Target, the sulfate transporter/antisigma-factor antagonist STAS from Leptonema illini: MTDLFSVEIQNIAQRPVLRMAGELTAEGESRLTAAFESLIQASPEQVVFDFSEVKYINSGGISILLNLISRSRFEGKKILFAGLTRHLRKVVEIVGMDEFVQIVDRLD

Starting nanobody, numbered sequentially along the chain: QVQLVESGGGLVQAGGSLRLSCAVSGRTSSTAIMGWFRQAPGKEREFVATILWSTGVALYADSVKGRFTISRDTAKNMVFLQMNSLKIEDTALYYCAVAGEDSPTGGGLNGFFQYWGQGTQVTVSS

Predicted starting complex, target first:
Amino acid sequence: MTDLFSVEIQNIAQRPVLRMAGELTAEGESRLTAAFESLIQASPEQVVFDFSEVKYINSGGISILLNLISRSRFEGKKILFAGLTRHLRKVVEIVGMDEFVQIVDRLD
Amino acid sequence: QVQLVESGGGLVQAGGSLRLSCAVSGRTSSTAIMGWFRQAPGKEREFVATILWSTGVALYADSVKGRFTISRDTAKNMVFLQMNSLKIEDTALYYCAVAGEDSPTGGGLNGFFQYWGQGTQVTVSS
């Protein structure tokens, strides 16, 4: 396990959460996709992406997210993004994700 | 270095259709995110549609859903915007843009989308 990007599935406040940490770039595609696929096998109504421990994201990371949220919308799942920085929130809006995900400040 | 040239704009009556093209030259990454944006006089530049270069996954602004289709041809290095059922409020200068390899998220629109074309004018008349 590298210390650059990690993802863990947790249940927080009865919501299934992809808790991410480190640097989300194209290198993280396999890990994030595998965690997402594992999480949706239980057919949850919601999928939460938690960015609170993510230190860096570039266009490669955004590409992974775009692909995953497109799949979730196609399968009828509600997507939440939590823990976004101000700058990442602006990029989410710039690329159109805010029309497909709900942005929340934090999970309790 | 990436260069973008838009074409296909013009004058069209409301209800009509146009197809915009964006020729991409230079090196593109498999992680590239392509987009169409527009700017009407006196307004800020706004998102129209984005597409992932590698997979073709597309997202659209609510104002254009069901009327516009973004697509790409990876063999020809081109991005397209098919615009149907055009409305007067679609009148704008339309820009093609690319967020290339390793574009950071901290630089706003121009930092993330590092490469822009000169724009092609679309004018919709009644």

All structures and outcomes here come from computation, so better or worse reflects a predicted interface and never a measured affinity.

## Variant 1: E101D and T105V

In the nanobody's CDR3, Glu101 grazed target Ser59, while Thr105 hydrogen-bonded to the backbone of target Ile57 and packed against Ile57, Ile62, Leu88 and Val91. With E101D and T105V, predicted affinity was essentially unchanged, and the starting design remained the template.

Asp101 still only grazed Ser59. Val105 gave up the hydroxyl's hydrogen bond but kept the backbone pairing and packing, adding target His87. A small branched shape may matter more here than the hydroxyl.

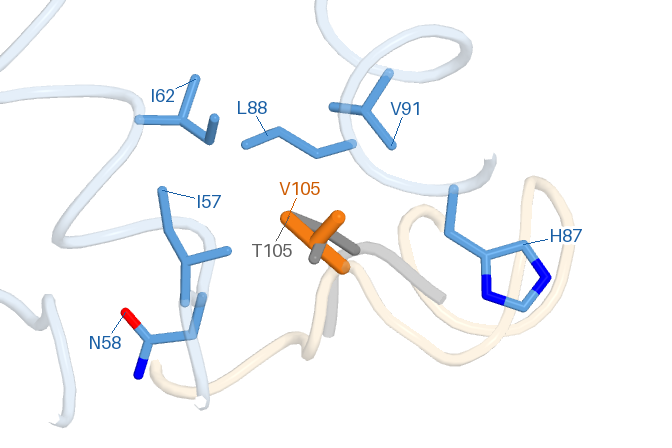
T105V beside target Ile57, Ile62, Leu88 and Val91, with the old side chain gray, the new one orange and target residues blue. Each close-up shows one of several predicted models, with close polar atoms joined by dashes; a bond that most other predictions lack is treated as absent in the text.

## Variant 2: V57G and G106D

V57G removed a CDR2 side chain resting on target Ser70, and G106D replaced a CDR3 glycine that scarcely reached target His87. The pair was predicted to boost binding and became the template.

Asp106 packed against His87, a plausible partner for a carboxylate, since histidine can donate hydrogen bonds or carry positive charge. Gly57 largely left Ser70, which binder Leu59 picked up, perhaps offsetting the lost valine.

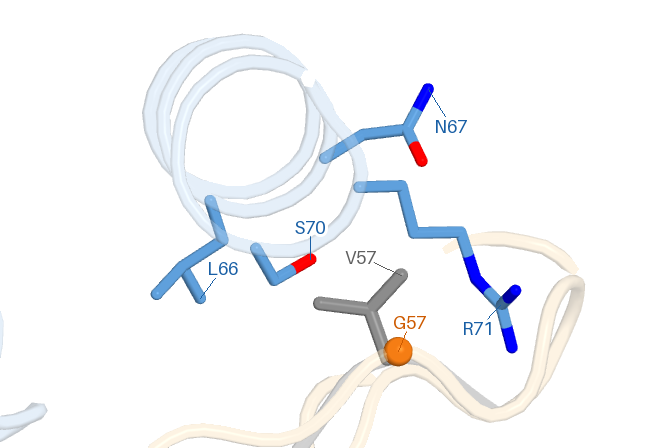
V57G with target Leu66, Asn67, Ser70 and Arg71.

## Variant 3: T55I and L109G

Thr55 in CDR2 brushed target Asn67, and Leu109 in CDR3 lay against target Ile94. The variant carrying T55I and L109G underperformed in silico and was dropped.

Ile55 gained packing on Asn67, but Gly109 only skimmed target Lys90, Val91 and Ile94. Binder Asp106 also traded its His87 packing for a backbone hydrogen bond. Uncovering hydrophobic Ile94 probably cost more than the new contacts returned.

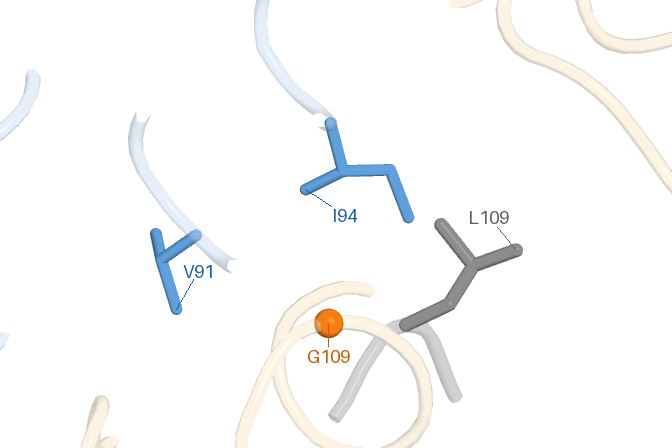
L109G with target Val91 and Ile94.

## Variant 4: T50N and E101P

Thr50 in CDR2 packed on target Val95 and hydrogen-bonded to its backbone, while Glu101 by now made a backbone hydrogen bond to target Ser59. Predicted affinity was higher with T50N and E101P, and both joined the template.

Both hydrogen bonds survived, although Asn50 no longer packed on Val95 and binder Gly100 lost its bond to Ser59. The contacts do not explain the gain. Proline may have stiffened CDR3 in a useful shape, but neither mutation was tested alone.

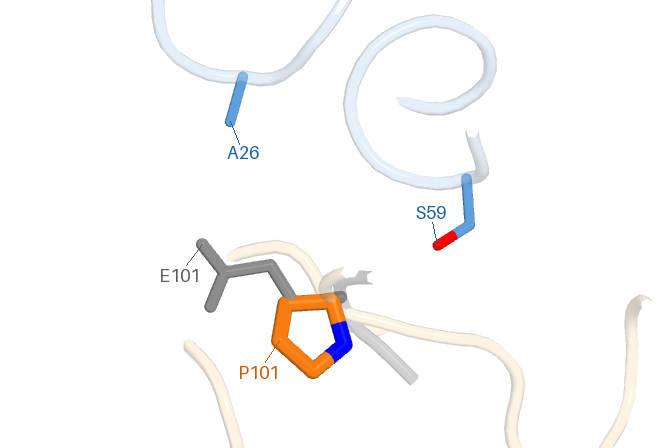
E101P with target Ala26 and Ser59.

## Variant 5: D102Y and T105G

D102Y enlarged a CDR3 residue lightly touching target Asn58 and Ser59. T105G removed the side chain nestled among target Ile57, Asn58, Ile62, Leu88 and Val91. Together they were predicted to diminish binding sharply, so the template stood.

Tyr102 made only glancing contacts. Gly105 paired with the Ile57 backbone but packed against nothing, and the emptied hydrophobic pocket was the likeliest cause.

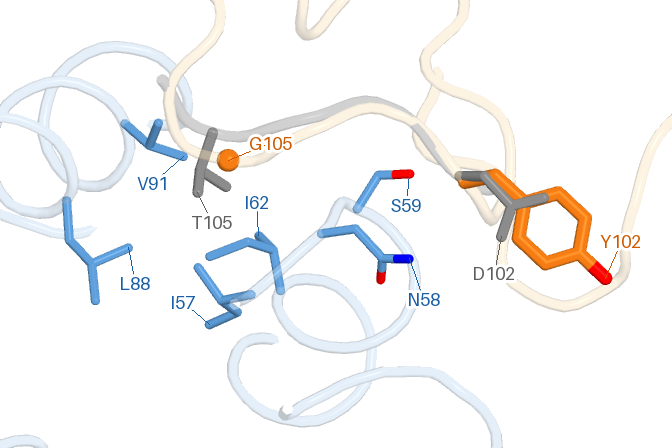
T105G and D102Y with target Ile57, Asn58, Ser59, Ile62, Leu88 and Val91.

## Variant 6: S103T and T105Q

Binder Ser103 was held to target Ser59 by backbone hydrogen bonding, close to where Thr105 filled its pocket. With S103T and T105Q, predicted affinity was far lower, and neither was kept.

The complex could not be modelled reliably. Glutamine may be too long and polar for the pocket, and threonine's added methyl might also crowd the backbone pairing.

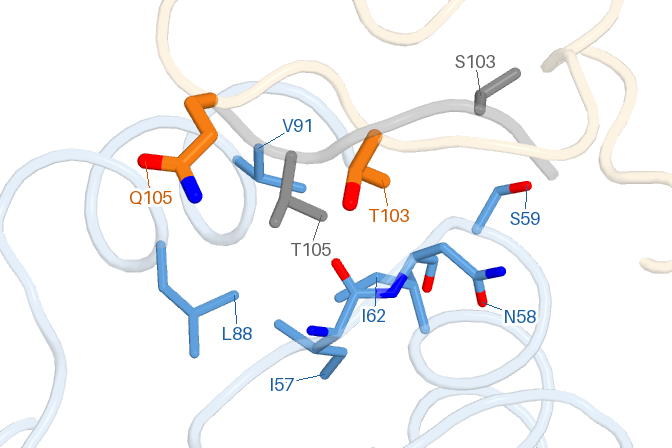
T105Q and S103T, laid onto the template's pose, with target Ile57, Asn58, Ser59, Ile62, Leu88 and Val91.

## Variant 7: T31I and D102G

Thr31 in CDR1 grazed target Ala26 and Ser63, and Asp102 sat loosely by target Asn58 and Ser59. Combining T31I and D102G gave a variant that underperformed badly in silico and was discarded.

No dependable binding mode emerged, which such light contacts do not account for. Glycine might have loosened the stretch of CDR3 that meets Ser59.

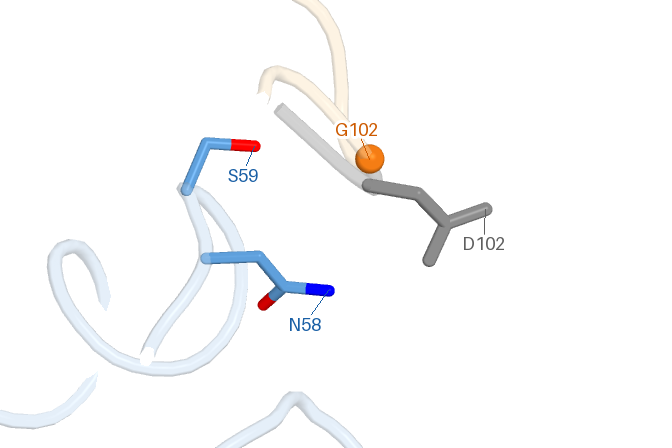
D102G with target Asn58 and Ser59.

## Variant 8: L109S and F113W

L109S and F113W altered a hydrophobic patch in CDR3, where Leu109 covered target Ile94 and Phe113 covered both Ile94 and Val95. Predicted affinity came out much lower, leaving the template unchanged.

Trp113 retained its partners, but Ser109 had no lasting contact. Binder Leu59 shifted from target Met97 to Ile69, and Asp106 stopped packing on target His87. Either losing the leucine or accommodating the larger ring could have unsettled the fit.

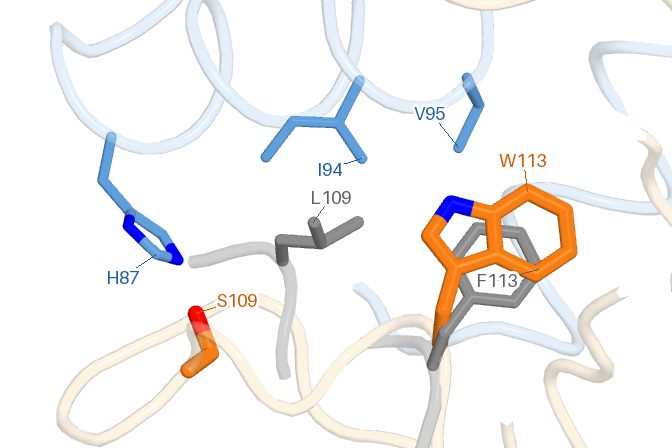
F113W and L109S with target His87, Ile94 and Val95.

## Variant 9: D106I and L109M

Binder Asp106 leaned on target His87, and Leu109 on target Ile94. D106I with L109M was predicted to diminish binding greatly and was not adopted.

Both new side chains kept those partners, though binder Leu59 lost target Met97, so contacts explain little of the drop. Isoleucine cannot offer histidine a polar interaction, and flexible methionine may fit less firmly than leucine.

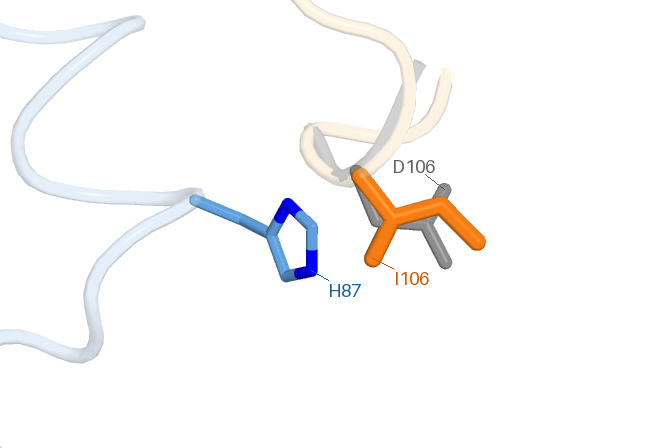
D106I with target His87.

## Variant 10: N50M and L52I

In CDR2, Asn50 hydrogen-bonded to the backbone of target Val95, and Leu52 lay along a target helix at Ser63, Leu66 and Asn67. After N50M and L52I, the design underperformed heavily in silico and was set aside.

Its position on the target was uncertain. Methionine cannot donate the hydrogen bond that both threonine and asparagine could, and isoleucine's earlier branching may suit the helix poorly.

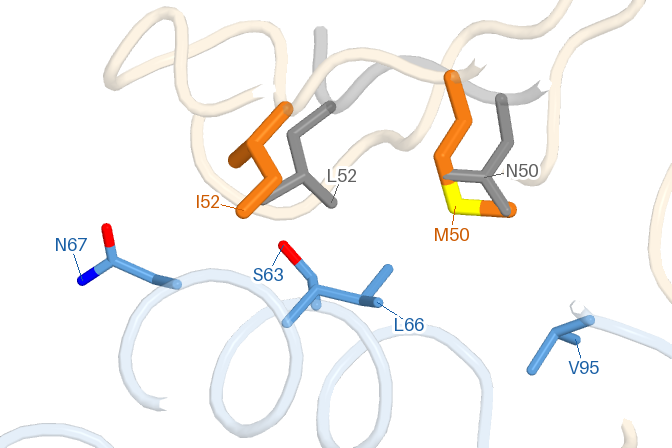
L52I and N50M with target Ser63, Leu66, Asn67 and Val95.

## Variant 11: S103L and F112L

S103L changed the CDR3 serine paired with target Ser59, and F112L removed a ring spanning target Ser59, Ile62, Val91 and Val95. Predicted affinity was far lower than for the template, which was retained.

No trustworthy complex resulted. Leucine may be too bulky at 103, too small to replace the ring at 112, or both.

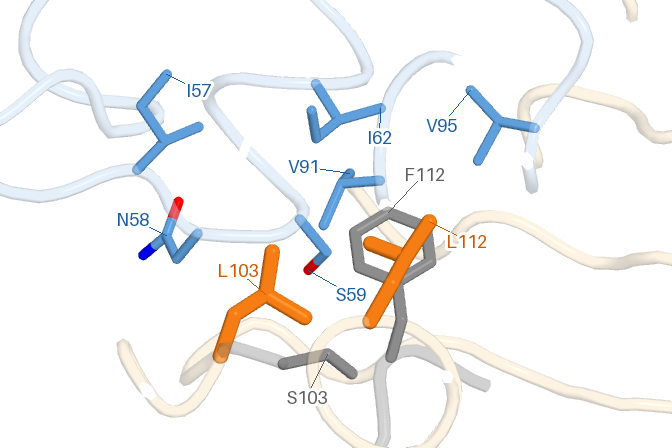
F112L and S103L with target Ile57, Asn58, Ser59, Ile62, Val91 and Val95.

## Variant 12: T31Y and T105Q

T31Y enlarged the CDR1 residue skimming target Ala26 and Ser63, while T105Q again replaced the threonine in the pocket beside target Ile57. This combination was predicted to diminish binding severely and went no further.

Tyr31 packed on target Ala26 and Glu29 and hydrogen-bonded to the latter. Gln105 held on to Ile57 but lost Asn58, Ile62, Leu88 and Val91. Gains at the edge apparently could not repay a vacated pocket.

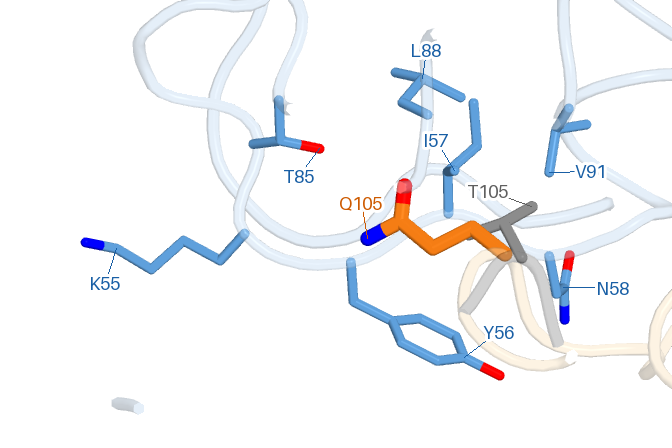
T105Q with target Tyr56, Ile57, Asn58, Leu88 and Val91.

## Variant 13: S30D and D106G

Ser30 in CDR1 had no consistent target contact, whereas Asp106 packed on target His87. With S30D and the reversion D106G, the variant underperformed in silico, and the template stayed.

Asp30 likewise made no stable contact, and Gly106 hardly reached His87. This suggests that Asp106 contributed to the gain in variant 2, although an effect of the added CDR1 charge cannot be excluded.

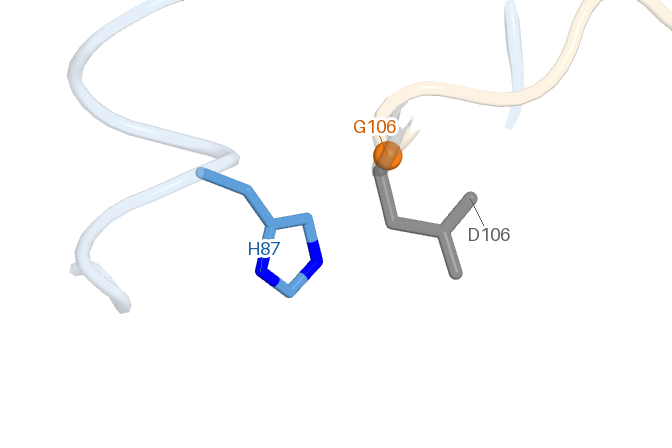
D106G with target His87.

## Variant 14: D106N and F112G

D106N neutralized the binder's partner for target His87, and F112G deleted the ring covering target Ser59, Ile62, Val91 and Val95. Much lower predicted affinity ruled the pair out.

The model settled on no convincing arrangement. A cavity left by the phenylalanine seems the likelier cause, so this says little about asparagine at 106.

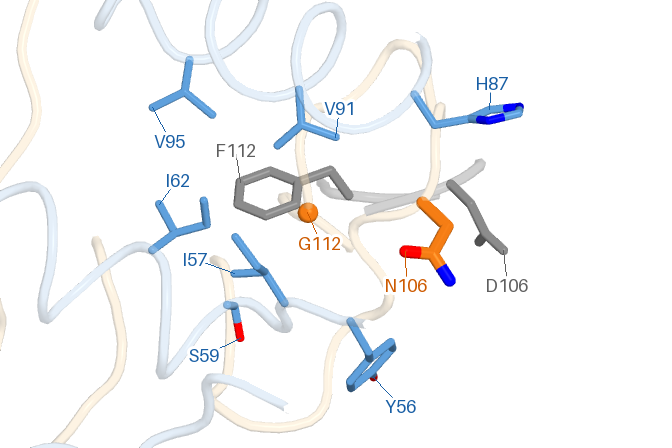
F112G and D106N with target Ser59, Ile62, His87, Val91 and Val95.

## Variant 15: D102E and L109Y

In CDR3, D102E lengthened the acid bordering target Asn58 and Ser59, and L109Y put a ring in place of the leucine on target Ile94. The variant underperformed by a wide margin in silico and was not carried forward.

Glu102 brushed only Ser59. Tyr109 still packed on Ile94, but binder Asp106 and Asp62 lost their packing on target His87 and Glu99, respectively. The extra bulk may have displaced its neighbors.

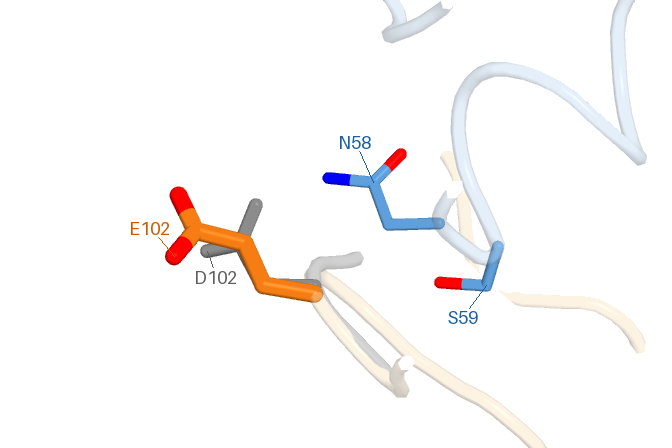
D102E with target Asn58 and Ser59.

## Variant 16: G100V and D106K

Binder Gly100 sat just within reach of target Ser59, and Asp106 rested on target His87. G100V and D106K were predicted to diminish binding steeply, and both were rejected.

No reliable placement was found. Valine may not tolerate the loop geometry that glycine allows, and lysine's positive charge could be unwelcome beside histidine.

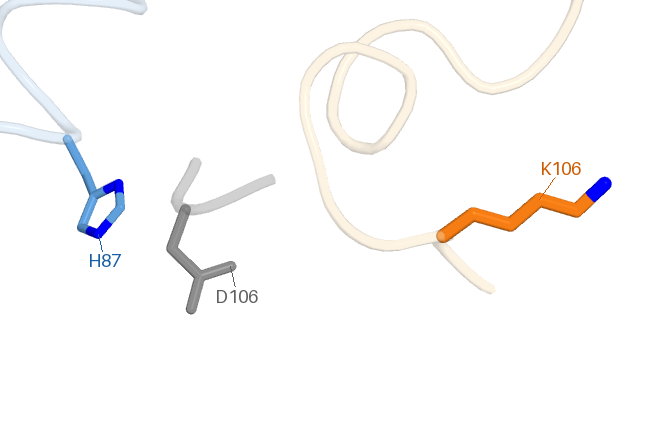
D106K, laid onto the template's pose, with target His87.

## The resulting design

Variant 4 was the best overall, carrying T50N, V57G, E101P and G106D. Its predicted affinity was far higher than the starting design's, with moderate confidence in the modelled interface.

Final nanobody: QVQLVESGGGLVQAGGSLRLSCAVSGRTSSTAIMGWFRQAPGKEREFVANILWSTGGALYADSVKGRFTISRDTAKNMVFLQMNSLKIEDTALYYCAVAGPDSPTDGGLNGFFQYWGQGTQVTVSS

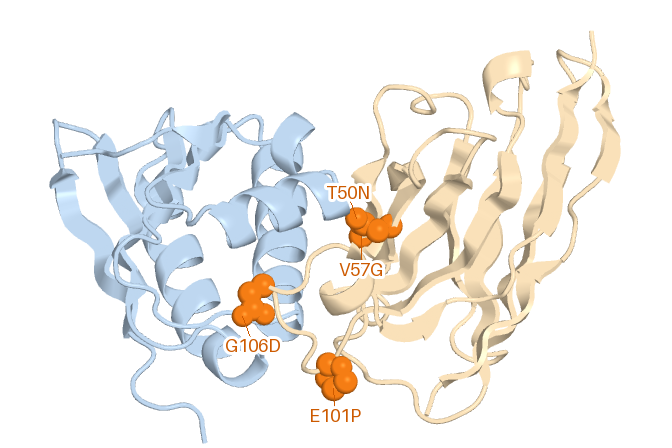
The final complex, with the target pale blue, the binder pale orange and side chains that differ from the start as orange spheres.

## What this target wants

The predictions favored hydrophobic cover for the target's helices. Binder Phe112 spanned target Ile62, Val91 and Val95, while Leu109, Phe113 and framework Phe37 and Phe47 covered the surface around Ile94 and Val95. Binder Ile33, Leu52 and Leu59 surrounded target Leu66. Position 105 suited a small branched residue, threonine or valine, in the pocket lined by target Ile57, Ile62, Leu88 and Val91.

The favored polar contacts were backbone hydrogen bonds from binder Pro101 and Ser103 to target Ser59, a donor at binder position 50 for the target Val95 backbone, and aspartate at 106 against target His87.

The predictions argued against glycine or glutamine at binder position 105, shrinking Phe112, and replacing Ser103, Asp106 or Leu109. Every change to Asp102 also fared poorly, despite its light contacts. Because mutations always came in pairs, these preferences remain inferences, firmest where different pairings agreed.